The target is the antitoxin SocA-like Panacea domain-containing protein from Anaerovibrio.

Target sequence: MDARKVADYIVNKYYITNPKLQNVLYFIQAKYLLELNKPCFEQTMEASSLGVVVTDVFNEYKEFEGGLIPHDGEEIPDIGDSSLIDEVVKQCNKKSLSQLRDIITRQDPWKKAYEKYQSEISLESMKEYFTN

Starting minibinder: SERNEIEAELIIWELKELQNELEEIEELIEKGGDSEEVERKLEELKEAIVQFGKSLELFVEQLAKEAEEEEEEEQ

In silico complex, binder last:
Amino acid sequence: MDARKVADYIVNKYYITNPKLQNVLYFIQAKYLLELNKPCFEQTMEASSLGVVVTDVFNEYKEFEGGLIPHDGEEIPDIGDSSLIDEVVKQCNKKSLSQLRDIITRQDPWKKAYEKYQSEISLESMKEYFTN
Amino acid sequence: SERNEIEAELIIWELKELQNELEEIEELIEKGGDSEEVERKLEELKEAIVQFGKSLELFVEQLAKEAEEEEEEEQ
């Protein structure tokens, strides 16, 4: 699925900031790899000093900076079976952005990517980490 | 680089958000807000500042490393 469609679903169903959304997408991808053995979205995730960046999604909501993304109308986009996405978002919303960043930056997938000059967080490294 | 520009924007936004959170706490105190809520928000702000400091150190270290590598490539 396009990460921008996943993001559009999330920002219209939940209240979230752009920076937090970036880090929530990491856990969504991890959940899909663990439960379904395939990625949720096509775009790569990049290791950042502030956690994760999915560039296409970051740019989509850039105008709101670090503030809450307003709901655009009252309709929630239909993306099919969103059960794993909703589960992850609800779990992540129990934590602050700072707590999510702390978790991610301690995990091997992020560390390996960041050591290589803020490169792509590989799906292979995520599968290795989360399935063992 | 474009990546460093995104990182810098995230850092600036986080600093603004930390400031906003502090202002919210100050307003809550002025209104005589619930002391447990004030304490919770203050603890969250402290954690956010600590994590921001770690992120800033990582970014500064990365910039220094990039500058070092650029000098080596030019030799």
């Amino acid at each position: 699925m396009d990460a921008r469609k996943v993001a559009d679903y999330i920002v219209n169903k939940y209240y979230i900031t752009n920076p937090k959304l970036q880090n929530v997408l990491y856990f969504i991808q991890a959940k899909y790899l663990l439960e379904l053995n395939k990625p949720c979205f096509e775009q790569t995730m990049e290791a950042s000093s502030l956690g994760v960046v999915v560039t296409d999604v970051f740019n989509e909501y850039k105008e709101f900076e670090g503030g809450l993304i307003p709901h655009d109308g009252e309709e929630i986009p239909d993306i099919g079976d969103s059960s794993l996405i909703d589960e992850v978002v609800k779990q992540c919303n129990k934590k602050s952005l700072s707590q999510l960043r702390d978790i991610i930056t301690r995990q091997d997938p992020w560390k390996k990517a960041y050591e290589k000059y803020q490169s792509e967080i590989s799906l292979e490294s995520m599968k290795e980490y989360f399935t063992n | 680089s474009e990546r460093n520009e995104i990182e810098a924007e995230l850092i600036i936004w986080e600093l603004k958000e930390l400031q906003n959170e502090l202002e919210e706490i100050e307003e809550l105190i002025e209104k005589g807000g619930d002391s447990e809520e004030v304490e919770r928000k203050l603890e969250e702000l402290k954690e956010a500042i600590v994590q921001f400091g770690k992120s800033l150190e990582l970014f500064v270290e990365q910039l220094a490393k990039e500058a070092e590598e650029e000098e080596e490539e030019e030799q």

All structures and outcomes here are computed predictions, and real binding may differ.

## E7K

The binder's E7, on helix 1, hydrogen-bonds to target loop residues S48 and S49 and rests against Q118. What happens when E7K reverses its charge?

The mutant scores far below the parent sequence, which is kept. It cannot be placed reliably on the target, so its contacts are unknown, but a long, positive side chain probably suits this loop poorly.

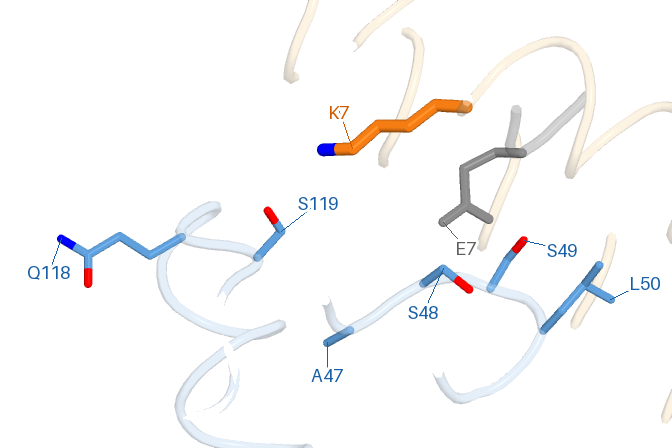
E7K, with the old side chain gray, the new one orange, and target residues including S48, S49 and Q118 blue. Here and below, any dashes link polar atoms that lie close in one sampled model; the text counts only contacts that most of the models share.

## Q51S

On binder helix 2, Q51 lies against the target's S98, R101 and D102. How does the shorter side chain of Q51S fare?

The calculation favors it, and Q51S joins the parent sequence. Serine hydrogen-bonds to R101 and D102, and the binder's S55 gains a bond to R101 too. A small hydroxyl side chain may leave room for these charged groups to find partners.

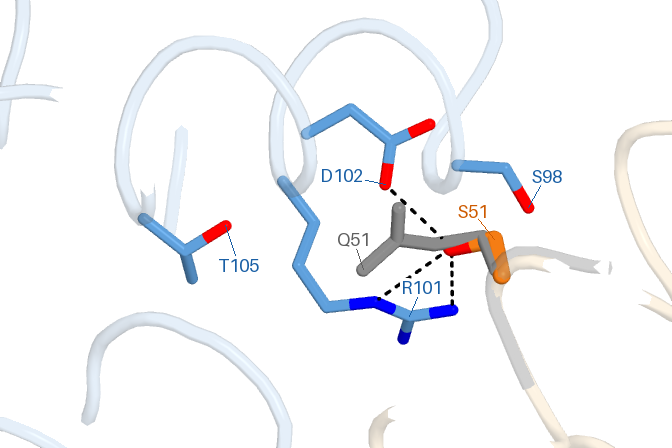
Q51S beside target residues S98, R101 and D102.

## I11F

The binder's I11 touches the target's L50. What does I11F do by offering an aromatic ring there?

This swap is predicted to be damaging and is dropped. Phenylalanine reaches only the same L50, while the binder's L58 loses contact with the target's S49. The extra bulk may disturb how the helices sit.

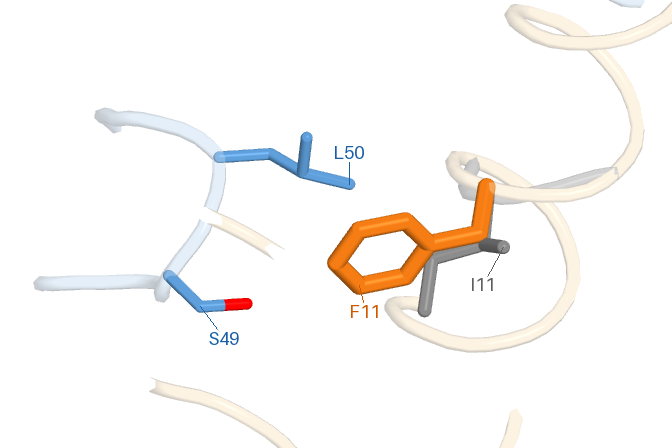
I11F with the target's S49 and L50.

## L10N

The binder's L10 nestles among the target's P19, L50 and F58. Can L10N, similar in size but polar, fill that place?

The calculation strongly disfavors it, so leucine stays. Asparagine loses P19, and the binder's E7 loses hydrogen bonds to the target's S48 and S49 backbone, though new bonds form to target Q118. Burying an amide in a hydrophobic patch is the likely cost.

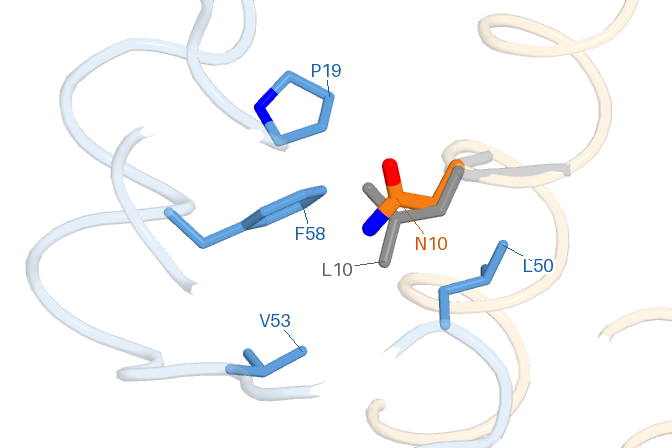
L10N among target residues P19, L50, V53 and F58.

## E66D

The binder's E66, on helix 2, has no lasting contact with the target. Does shortening it with E66D matter?

The mutant scores about level with the parent sequence and is not adopted. Aspartate touches and hydrogen-bonds to the target's Y117, but at the interface's edge, competition from water may make that bond worth little.

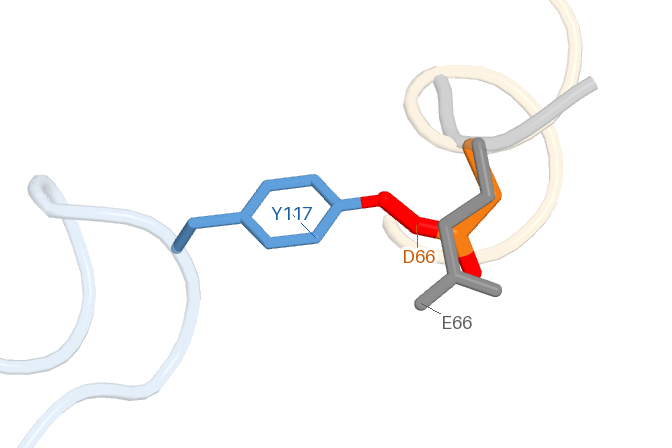
E66D near the target's Y117.

## S55A

The binder's S55 touches the target's L50 and hydrogen-bonds to R101 and the backbone of S49. What follows when S55A removes its hydroxyl?

The swap is predicted to be tolerated, though it is not retained. Alanine only grazes those residues, which suggests that serine's bonds roughly repay the cost of taking its hydroxyl out of water.

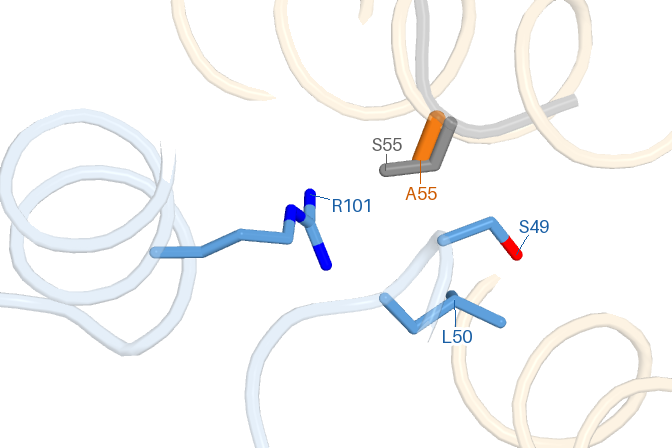
S55A facing target residues S49, L50 and R101.

## W13L

The binder's W13 spreads across the target's F58, K62, E65 and G66. Is a smaller hydrophobic residue, as in W13L, enough?

It is predicted to be severely damaging, and tryptophan remains. Leucine keeps E65 and G66 but loses F58 and K62. The broad indole ring apparently covers a surface that leucine cannot span.

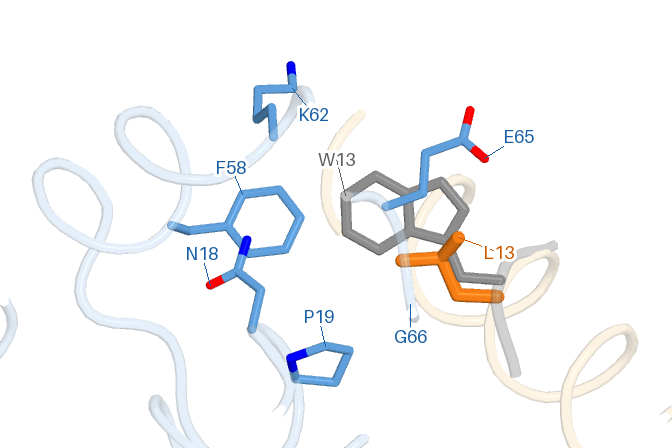
W13L with target residues including F58, K62, E65 and G66.

## E7Q

The binder's E7 hydrogen-bonds to the target's S48 and S49. What if E7Q keeps its shape but removes the charge?

The calculation has no clear preference, so glutamate stays. Glutamine lets go of S48 but still bonds to the side chain and backbone of S49. Negative charge seems dispensable here.

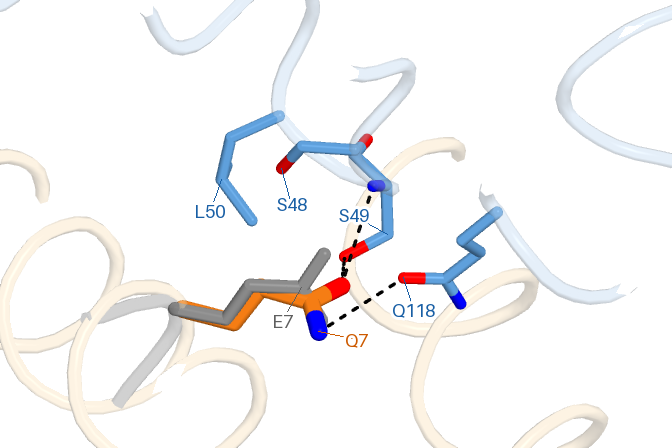
E7Q beside the target's S48, S49, L50 and Q118.

## L58I

The binder's L58 rests on the target's S49 and Y114, and its backbone hydrogen-bonds to Y114. Does moving the side chain's branch with L58I make a difference?

The mutant scores below the parent sequence and is set aside. Isoleucine keeps those contacts and adds the target's W110, so contacts do not explain the result. Its lower preference for helices may contribute.

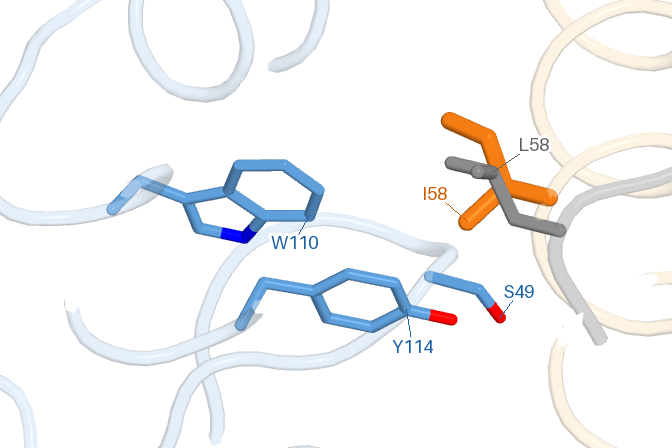
L58I against target residues S49, W110 and Y114.

## I11L

And the opposite exchange, I11L, where the binder's isoleucine meets the target's L50?

This is disfavored by the calculation, leaving I11 in place. Leucine still touches L50, but the binder's E7 loses its bonds to the target's S48 and S49 backbone. As with phenylalanine, a different shape may shift the binder against this loop.

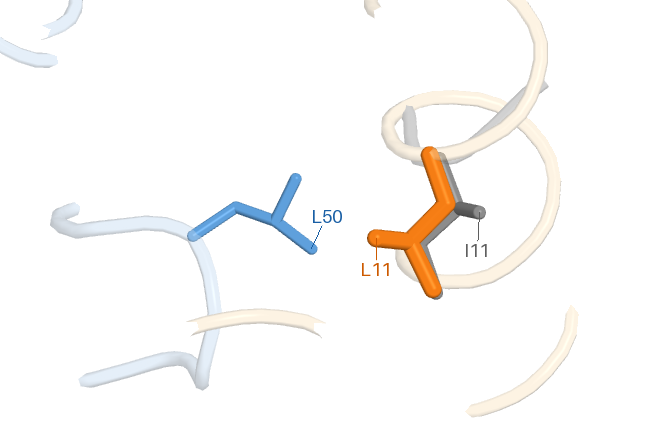
I11L next to the target's L50.

## E7H

Histidine can also form hydrogen bonds. How does E7H compare with the binder's glutamate, which bonds to the target's S48 and S49?

It scores below the parent sequence and is discarded. Histidine leans on S48 without making any of those bonds. Its rigid ring may fit the loop less readily than a flexible chain.

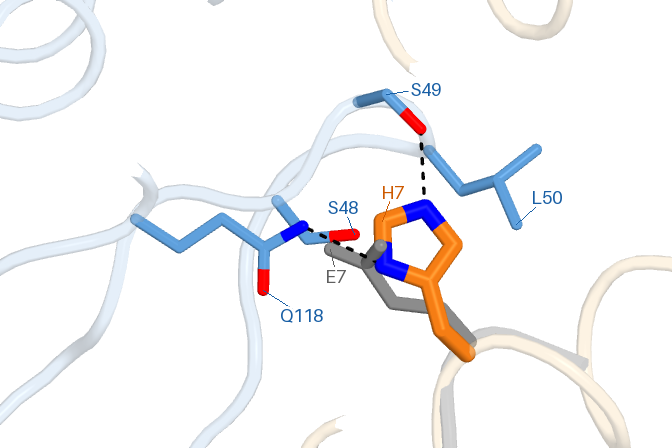
E7H with target residues S48, S49, L50 and Q118.

## Q62K

The binder's Q62 lies against the target's Y117 and Q118. What does Q62K bring with its positive charge?

The swap is predicted to be neutral and is not carried forward. Lysine hydrogen-bonds to Q118 but leaves Y117, and the binder's E7 loses its bond to target S48. The gains and losses may cancel.

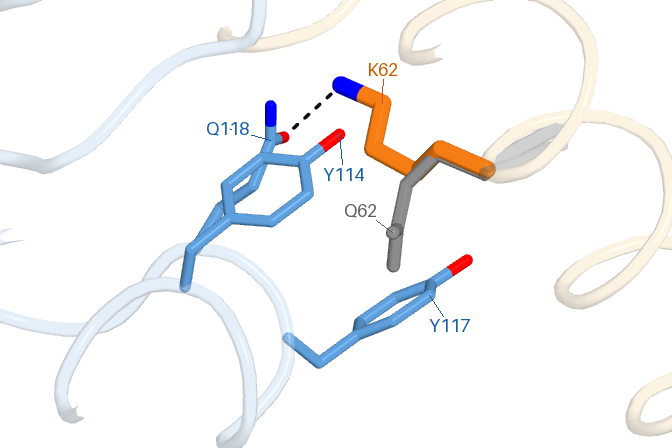
Q62K near the target's Y114, Y117 and Q118.

## R3M

The binder's R3, salt-bridged to the target's E46 in the starting design, now touches and hydrogen-bonds to target Q118. How does the nonpolar replacement R3M fare?

It is predicted to be advantageous, and the parent sequence becomes R3M+Q51S. Methionine settles against the target's E46 and V53, while the binder's E7 gains contact with target L50 and trades its S48 bond for one to Q118. Covering nonpolar surface near V53 is plausibly worth more than arginine's polar contact.

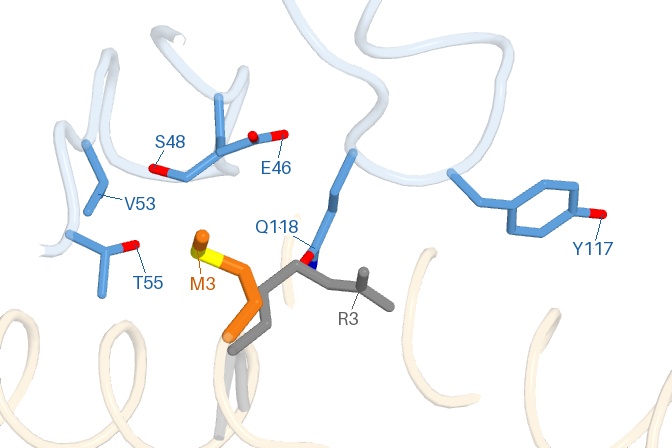
R3M with target residues including E46, V53 and Q118.

## N4I

Next door, the binder's N4 just brushes the target's Q118. What does a hydrophobic swap, N4I, do here?

The mutant scores much like the parent sequence, which stands. Isoleucine makes no persistent contact, probably because no nonpolar surface is within reach.

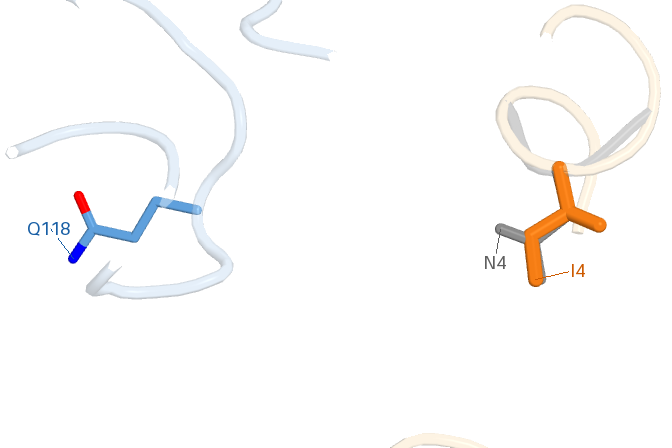
N4I near the target's Q118.

## E7L

The binder's E7 now touches the target's S48 and L50 and hydrogen-bonds to S49 and Q118. What happens when E7L removes its polar group altogether?

Leucine is predicted to be tolerated, but is not adopted. It loses the hydrogen bonds and keeps the contacts with S48 and L50. At least alongside the binder's M3, fit seems to matter more here than hydrogen bonding.

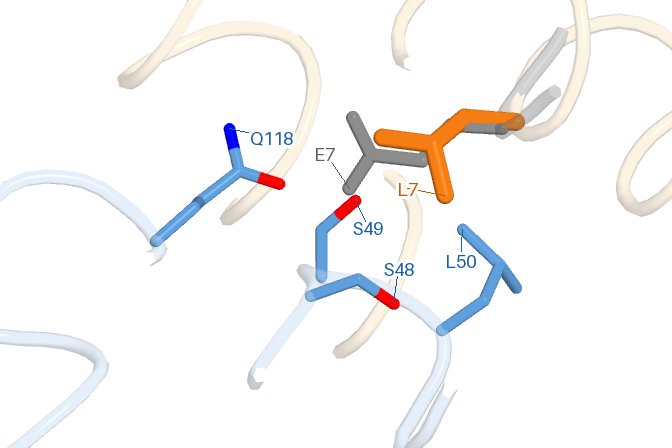
E7L beside target residues S48, S49, L50 and Q118.

## E2I

The binder's E2 makes only glancing contact with the target's T55 and N59. Does E2I change the picture?

The calculation neither favors nor disfavors it, and E2 remains. Isoleucine finds no steady partner, suggesting that this position contributes little to the interface.

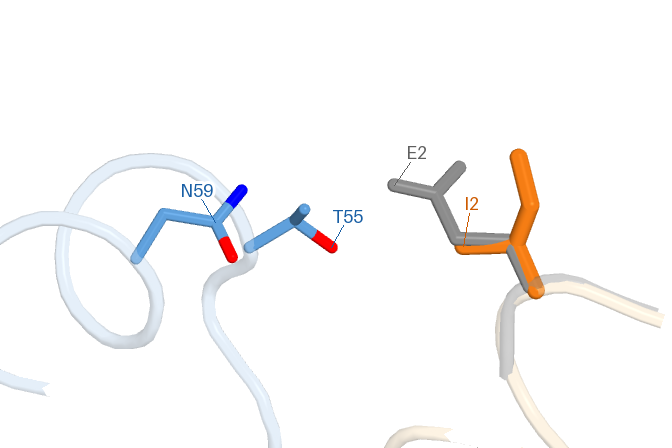
E2I near the target's T55 and N59.

## S51Q

The binder's S51 touches the target's S98 and hydrogen-bonds to R101 and D102. With M3 now in the binder, what does restoring glutamine through S51Q do?

The mutant scores below the parent sequence, so serine is kept. Glutamine rests on S98 and R101 without serine's bonds, and the binder's S55 loses its bond to R101. A salt bridge gained between binder K54 and target D102 apparently does not replace that network.

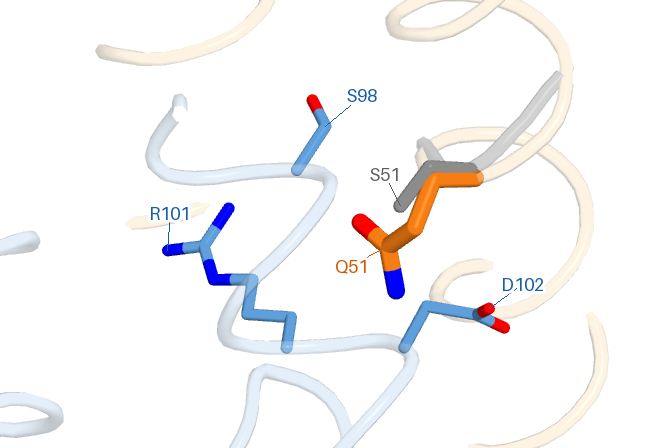
S51Q facing target residues S98, R101 and D102.

## K16A

The binder's K16 forms a salt bridge with the target's E65. What comes of trimming it with K16A?

The swap is predicted to be tolerated, and the parent sequence is unchanged. Alanine makes no lasting contact, so the bridge probably adds little, as is common for charge pairs exposed to water.

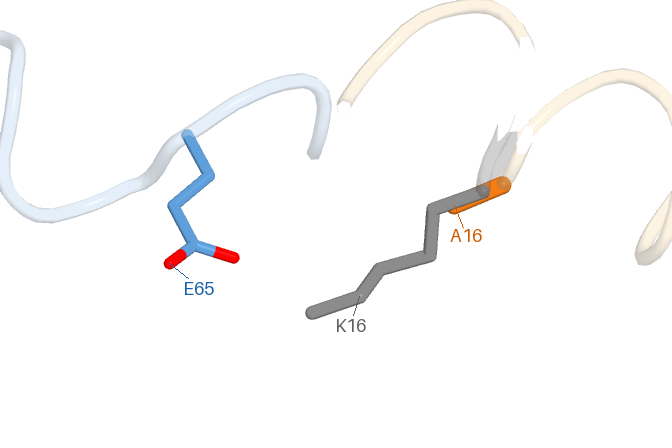
K16A with the target's E65.

## What the predictions favor

The best design is R3M+Q51S, which scores far above the start and has a confidently predicted interface.

Final sequence: SEMNEIEAELIIWELKELQNELEEIEELIEKGGDSEEVERKLEELKEAIVSFGKSLELFVEQLAKEAEEEEEEEQ

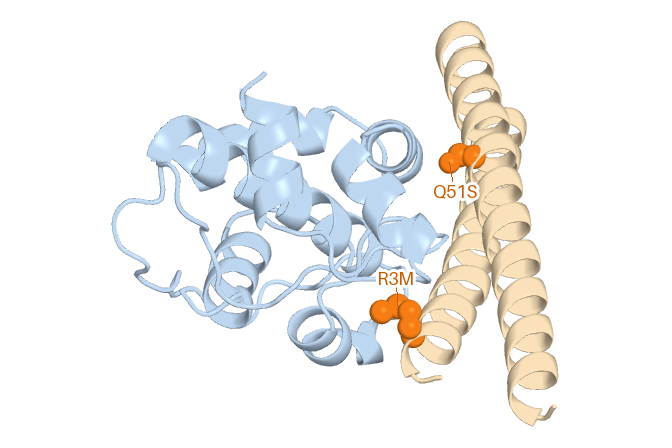
The final complex, with the target pale blue, the binder pale orange, and the R3M and Q51S side chains as orange spheres.

On binder helix 1, the predictions favor a hydrophobic face with particular shapes: methionine at 3 against the target's E46 and V53, leucine at 10 among P19, L50 and F58, isoleucine at 11 on L50, and tryptophan at 13 across F58, K62, E65 and G66. On helix 2, they favor a small serine at 51 to bond with the target's R101 and D102, and leucine over isoleucine at 58, beside the target's Y114.

Binder position 7 accepts glutamate, glutamine or leucine, while the swaps tried at 2, 4, 16, 55, 62 and 66 make little difference, even when a hydrogen bond or salt bridge comes or goes. The predictions argue against histidine at 7, phenylalanine or leucine at 11 and glutamine at 51, and most strongly against lysine at 7, polar asparagine at 10 and shrinking the tryptophan at 13 to leucine.